A tryptophan ringed by other aromatic side chains marks this site on oxidized purine nucleoside triphosphate hydrolase. The binder is a 63-residue miniprotein that meets it mainly through its third helix and C-terminal tail. Every structure and binding effect described here comes from computation, not measurement.

Target sequence: MDVSLCLIVRREDGKIRHVLLAMKKRGFGRGWWNGSGGKIEKNETVEQCAVRETGEEIGLTISESHLKKAGVIDFFFPSNPEWDQRMHVYLVGSWQGEPAETEEMRPKWFRTEEVPYNEMWPTDAYWLPQVLEGKMVTGSFTIGEDYQIFKNRIKEVKSLE

Starting binder: MSELIEQMKEYLKENLSPEQYEKAIEPLDDFLSKNPNISEQDLQMAFFFIKRRFSDDSDFTFF

Folding the sequences together gives this model.
Amino acid sequence: MDVSLCLIVRREDGKIRHVLLAMKKRGFGRGWWNGSGGKIEKNETVEQCAVRETGEEIGLTISESHLKKAGVIDFFFPSNPEWDQRMHVYLVGSWQGEPAETEEMRPKWFRTEEVPYNEMWPTDAYWLPQVLEGKMVTGSFTIGEDYQIFKNRIKEVKSLE
Amino acid sequence: MSELIEQMKEYLKENLSPEQYEKAIEPLDDFLSKNPNISEQDLQMAFFFIKRRFSDDSDFTFF
């Protein structure tokens, strides 16, 4: 399946200095930070999904024309192949509105050096630092039977298709 | 760590049916015995997948 992830960023002197993350407010995953995103809907593109989920989850209006693709990451679950997914990562530096807390998510700005990787999916530490440095990444993770990262293959690329 | 594990087991008991709980608790206990030095973050990741595997919801996303 395809999912979108949108990272709202602030740049200073052409470099990313802040990223907006949102904390999940409910359920067992409560307290973990992520970008805005989700599974694409029927007849929806991954870009349309990024726009829709950003509005729903954090209250920001973004334009598809402002999306910058920053990564394509595959996740493989040999014990649960129905969970296999392709994550499309987007950066956005321009938006309308103010980040808003919802019943599901609490948004917060982080300086790039203060991103709380120990309160995020462990896979994020392998790719998000490079994306925040302005790199484009591709690769994959394999999540083993013990639900730990068995393999990771993340690399910088010059273009994404 | 023992406090986090206790919270995990309580969450399973409260959020799974008794049948689902019985199926989940054995793999969780086995996992814990094999990974005594696991970090809290990695334990939470494993727990999320165990919960998802033994719930009625077959779909998973990171969101």

## Step 1: Met8Glu, Gln41Arg and Phe62Leu

Binder Met8 touches target Phe28, Gln41 hydrogen-bonds to the target backbone at Tyr117 and Met120, and tail residue Phe62 lies among target Phe75, Phe77 and Trp121. Together, the replacements reduce predicted binding relative to the starting design. No reliable pose emerges, and the loss cannot be assigned to any one of them.

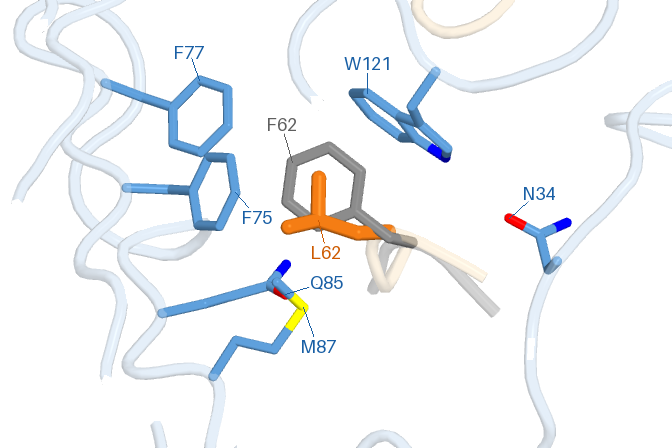
Phe62Leu near target Phe75, Phe77 and Trp121, with the old side chain gray, the new one orange and target residues blue. Dashes in these pictures mark polar contacts in a single prediction; some don't hold up in repeat predictions, and the text doesn't count them.

## Step 2: Phe49Met, Arg53His and Phe60Leu

Binder Phe49, on helix 3, and Phe60, in the tail, both contact target Phe77, Trp83 and Trp121, while Arg53 grazes Trp83 and Tyr147. The computed verdict is that binding worsens. The pose is uncertain, though stripping rings from an aromatic cluster is a plausible cause.

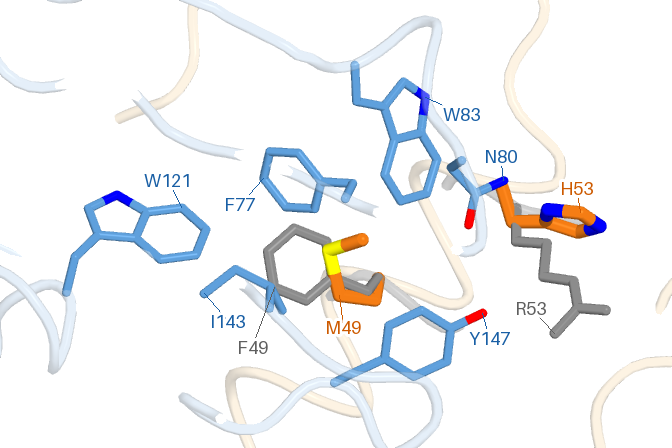
Phe49Met and Arg53His, laid onto the earlier pose, near target Trp83, Trp121 and Tyr147.

## Step 3: Met45Ser

Binder Met45 rests against target Trp121, Pro122 and Ile143. Serine makes the modelled binder less sticky, with no dependable placement. A short polar side chain probably leaves this hydrophobic patch uncovered.

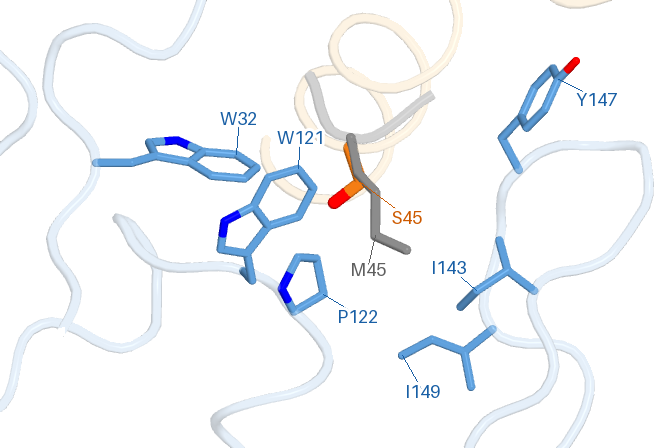
Met45Ser, laid onto the earlier pose, near target Trp121, Pro122 and Ile143.

## Step 4: Gln44Ile

Binder Gln44 lies against target Trp32 and hydrogen-bonds to it. Isoleucine seems to diminish predicted affinity. The complex is too uncertain to inspect, but a branched, wholly nonpolar side chain may fit poorly where a flexible one with a polar tip sat.

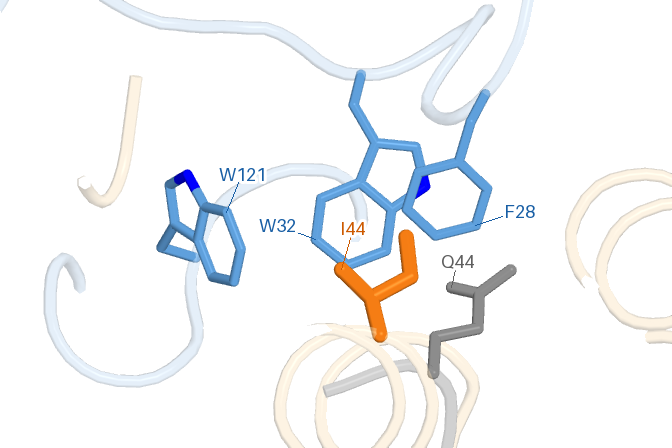
Gln44Ile beside target Phe28, Trp32 and Trp121.

## Step 5: Phe47Val and Arg53Asn

On helix 3, binder Phe47 contacts target Phe28, and Arg53 brushes target Asn80, Trp83 and Tyr147. The pair gives a worse binder in the prediction, without a trustworthy pose. Either shortened side chain could be responsible.

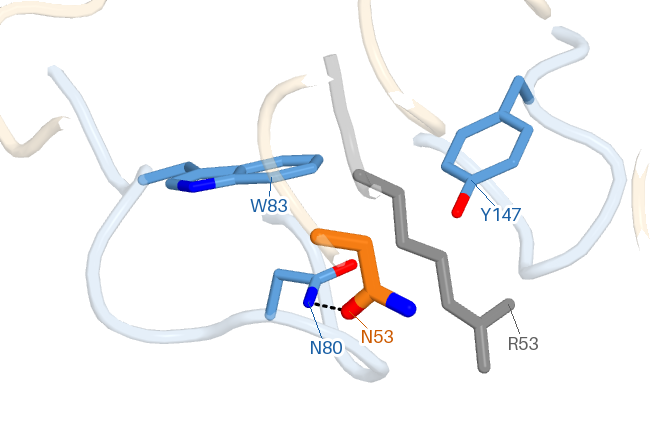
Arg53Asn near target Asn80, Trp83 and Tyr147.

## Step 6: Gln41Phe

Besides its hydrogen bonds, binder Gln41 touches target Asn118 and Pro122. The predicted effect of phenylalanine is a reduction in binding, and the model finds no convincing arrangement. A phenyl ring cannot replace the amide's bonds to the target backbone, which likely explains the loss.

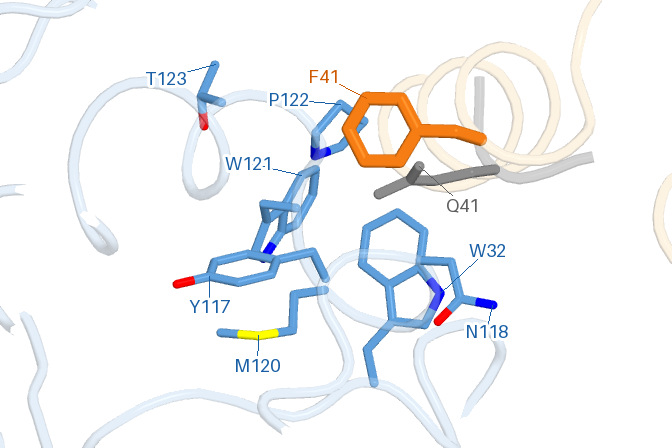
Gln41Phe, laid onto the earlier pose, near target Tyr117, Met120 and Pro122.

## Step 7: Phe48Gln

Binder Phe48, midway along helix 3, leans on target Trp121. With glutamine, the computed verdict is improved binding, making this the best design so far.

Gln48 keeps the Trp121 contact, reaches target Phe28 and Gly29, and hydrogen-bonds to the backbone of Gly29 and Arg30. Binder Phe49, Arg52 and Phe60 also meet Phe28, although binder Asp59 loses its salt bridge to target Lys39. The amide probably secures this loop by satisfying backbone groups that a ring cannot.

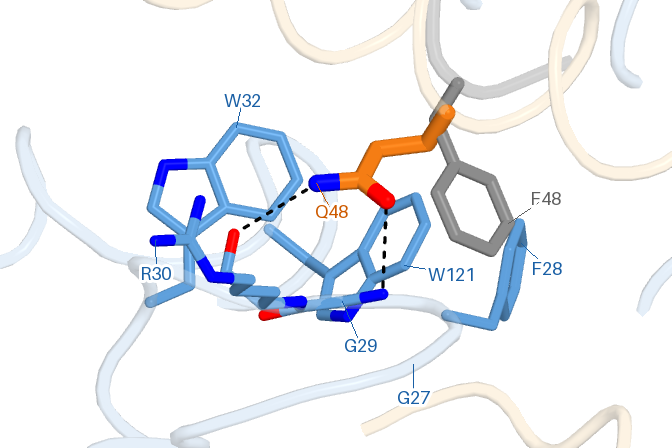
Phe48Gln beside target Phe28, Gly29, Arg30 and Trp121.

## Step 8: Arg53Glu

Binder Arg53 now lies against target Trp83. Glutamate leaves the binder less sticky in the model than the best design so far. Glu53 makes no lasting contact, and binder Ile50 loses target Tyr147. A shorter, negative side chain presumably suits the indole less well than arginine does.

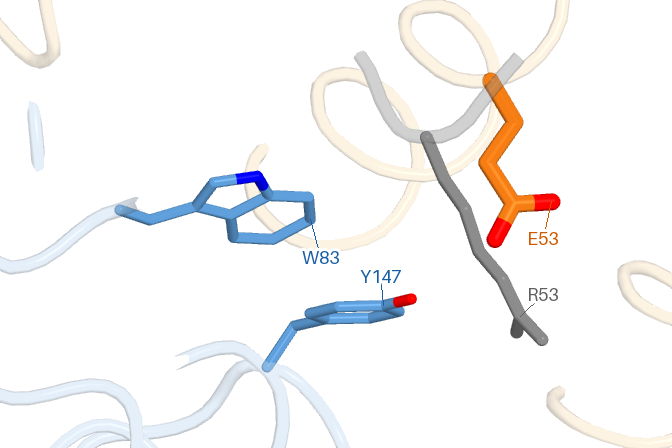
Arg53Glu near target Trp83 and Tyr147.

## Step 9: Arg52Glu

Binder Arg52 touches target Phe28 and Trp83. Reversing its charge appears to lower predicted affinity, and no credible pose remains. A carboxylate may be unwelcome between these electron-rich rings.

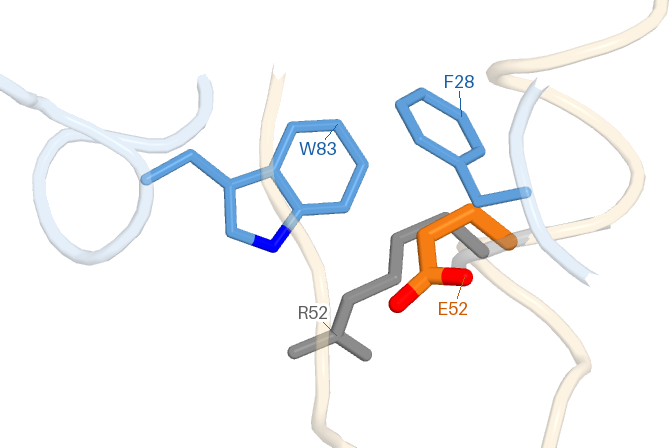
Arg52Glu near target Phe28 and Trp83.

## Step 10: Asp42Asn and Thr61Ala

Binder Asp42 makes a backbone hydrogen bond with target Gln148, and tail residue Thr61 touches target Gly38 and Lys39. The result is a better predicted binder, and both replacements carry forward.

Asn42 keeps the bond and rests against Gln148, while Ala61 only skims target Phe28. Target Tyr147 gains contact with binder Ala46 and a hydrogen bond from binder Arg53. Closer seating of the helix may help, but neither replacement is tested alone.

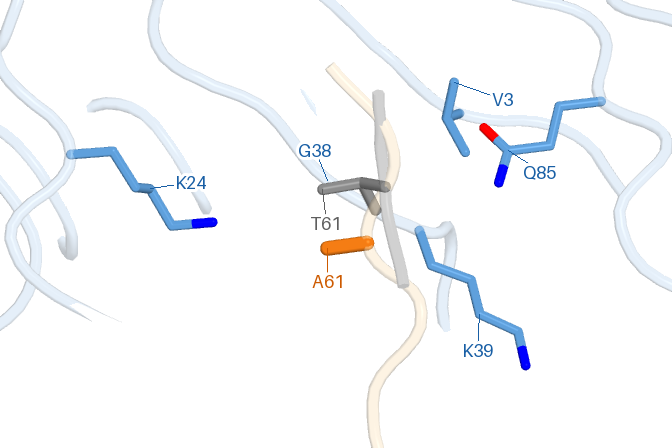
Thr61Ala near target Lys24, Gly38 and Lys39.

## Step 11: Gln44Lys, Ala46Tyr and Phe62Leu

Binder Gln44 touches target Trp32, Ala46 touches target Tyr147, and Phe62 sits among target Phe28, Phe75, Phe77 and Gln85. Against the best design so far, the predicted effect is an improvement, and all three are kept.

Lys44 stays on Trp32, and Tyr46 spans target Asp146 and Tyr147. Leu62 moves to target Val3, Gly37 and Gly38, leaving the aromatic pocket to binder Phe63. The credit cannot be divided, but Phe62Leu, part of the losing set in step 1, is tolerated in this setting.

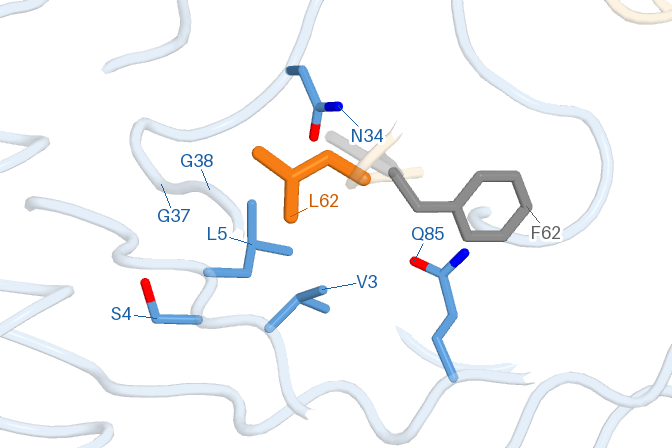
Phe62Leu near target Val3, Gly37, Gly38 and Gln85.

## Step 12: Gln41Met

Binder Gln41 still bonds to the backbone of target Tyr117 and Met120. The modelled verdict on methionine is weaker binding. Met41 retains contact with target Asn118 and Pro122 but loses the hydrogen bonds. Taken with Gln41Phe, this suggests that the polar tip matters more than bulk.

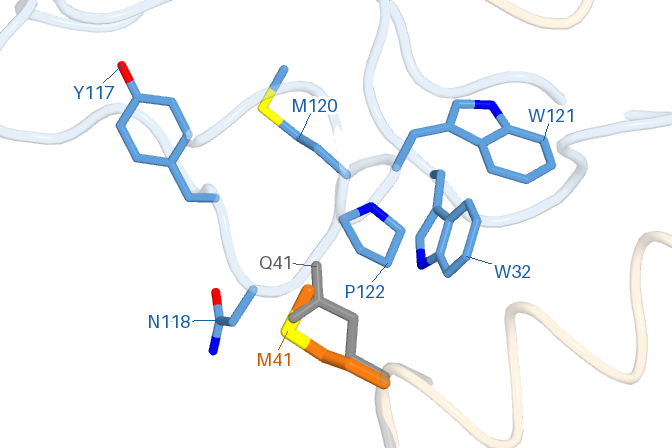
Gln41Met beside target Tyr117, Asn118, Met120 and Pro122.

## Step 13: Asn35His and Lys51Met

Neither binder Asn35, in a loop, nor Lys51, on helix 3, has a steady target contact. Replacing them makes the binder about as sticky as before in the prediction, and the pair is not kept. His35 hydrogen-bonds to target Asp146, while Met51 stays clear. Binder Tyr46 loses Asp146 and Asn42 loses its close contact with target Gln148, so gains and losses may cancel.

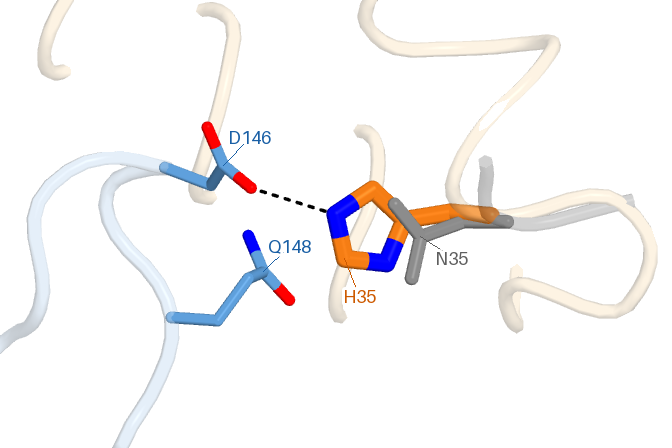
Asn35His near target Asp146 and Gln148.

## Step 14: Arg52Ala, Asp59Pro and Phe63Val

Binder Arg52 touches target Phe28, and Asp59 pairs with target Lys24 while lying near the like-charged Glu104. Terminal Phe63 contacts target Phe75, Phe77, Gln85 and Trp121. The set seems to leave predicted affinity about intact and is not adopted.

Ala52 touches target Phe28 and Trp83. Pro59 trades the salt bridge for contact with target Met1 and a backbone bond to target Lys39. Val63 moves to target Val3, Leu5 and Met87. Opposing effects could be hidden here.

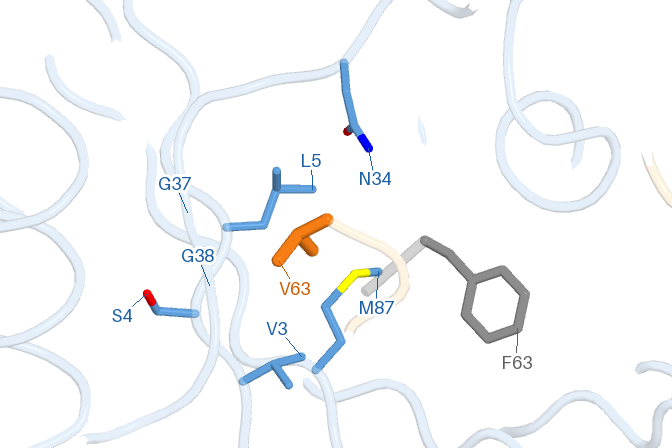
Phe63Val near target Val3, Leu5 and Met87, with the old binder laid onto the new pose.

## Step 15: Phe63Val

This time only binder Phe63 changes, from the same place among the target's rings. The prediction is a better binder, now the best design so far.

Val63 nestles against target Val3, Leu5, Gly37, Gly38 and Met87, with a backbone bond to Lys24, and binder Leu62 takes over the pocket by target Phe75 and Trp121. A compact terminal residue probably lets the tail fill both places well. By inference, Arg52Ala and Asp59Pro together offset this gain in step 14.

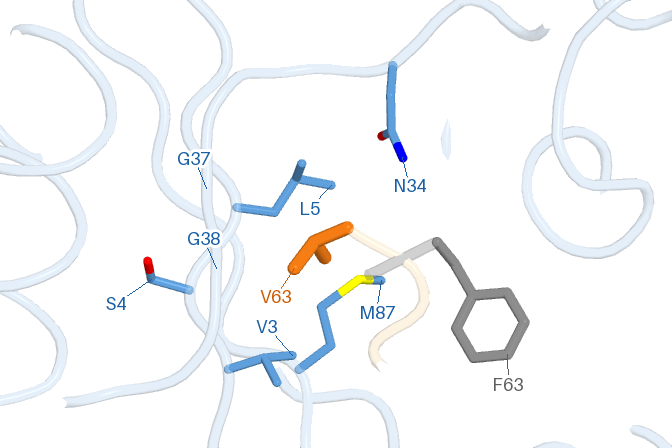
Phe63Val alone near target Val3, Leu5, Gly37 and Gly38, with the old binder laid onto the new pose.

## Step 16: Met45Ser and Asp59Pro

Binder Met45 still covers target Trp121, Pro122 and Ile143, whereas Asp59 now only grazes target Phe28 and Lys39. The predicted effect is a large reduction in binding, with no reliable pose. Step 3 makes Met45Ser the likelier cause, though proline may contribute.

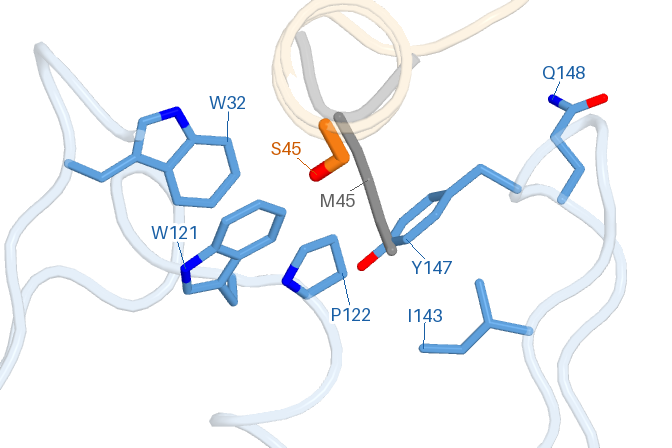
Met45Ser near target Trp121, Pro122 and Ile143.

## Step 17: Met45Ser, Arg53Lys and Asp59Pro

The same two replacements are joined by one at binder Arg53, which hydrogen-bonds to target Tyr147. The computed verdict is worse binding than the best design so far.

Ser45 touches only target Pro122. Lys53 contacts target Trp83 and Tyr147 without the hydrogen bond, and Pro59 meets target Met1 and Lys39. The uncovered hydrophobic patch again looks costly, but the contacts do not explain why the drop is smaller than in step 16.

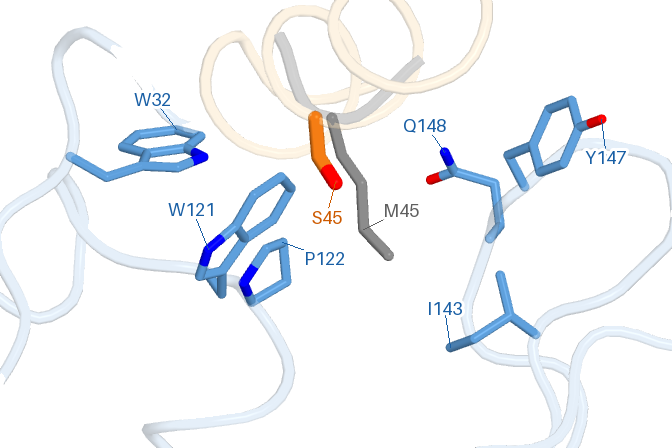
Met45Ser near target Trp121, Pro122, Ile143 and Tyr147.

## What the target wants

The best design overall comes from step 15 and carries Asp42Asn, Gln44Lys, Ala46Tyr, Phe48Gln, Thr61Ala, Phe62Leu and Phe63Val. It is predicted to bind far better than the starting design, with a confidently modelled interface.

Final binder: MSELIEQMKEYLKENLSPEQYEKAIEPLDDFLSKNPNISEQNLKMYFQFIKRRFSDDSDFALV

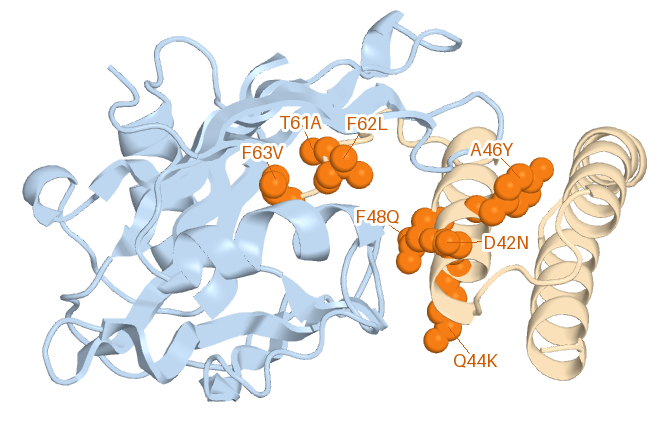
The final complex, with the target pale blue, the binder pale orange and side chains that differ from the start as orange spheres.

The predictions favor a hydrophobic center held by polar anchors. Binder position 45 needs a long nonpolar side chain over target Trp121, Pro122 and Ile143. Glutamines at binder positions 41 and 48 bond to the target's loop backbones, at Tyr117 and Met120 and at Gly29 and Arg30. In the tail, valine at 63 suits the recess by target Val3 and Leu5, with leucine at 62 beside it.

Support is less direct for rings at binder positions 49 and 60 against target Trp83, lysine at 44 against target Trp32, and tyrosine at 46 against target Tyr147, since these are judged only from combined replacements. Arginine remains the preferred choice at 52 and 53.

The predictions argue against serine at binder position 45, nonpolar residues at 41, isoleucine at 44 and glutamate at 52 or 53. Despite its many rings, this site does not reward aromatic bulk everywhere, and at 48 and 63 the predictions favor giving it up.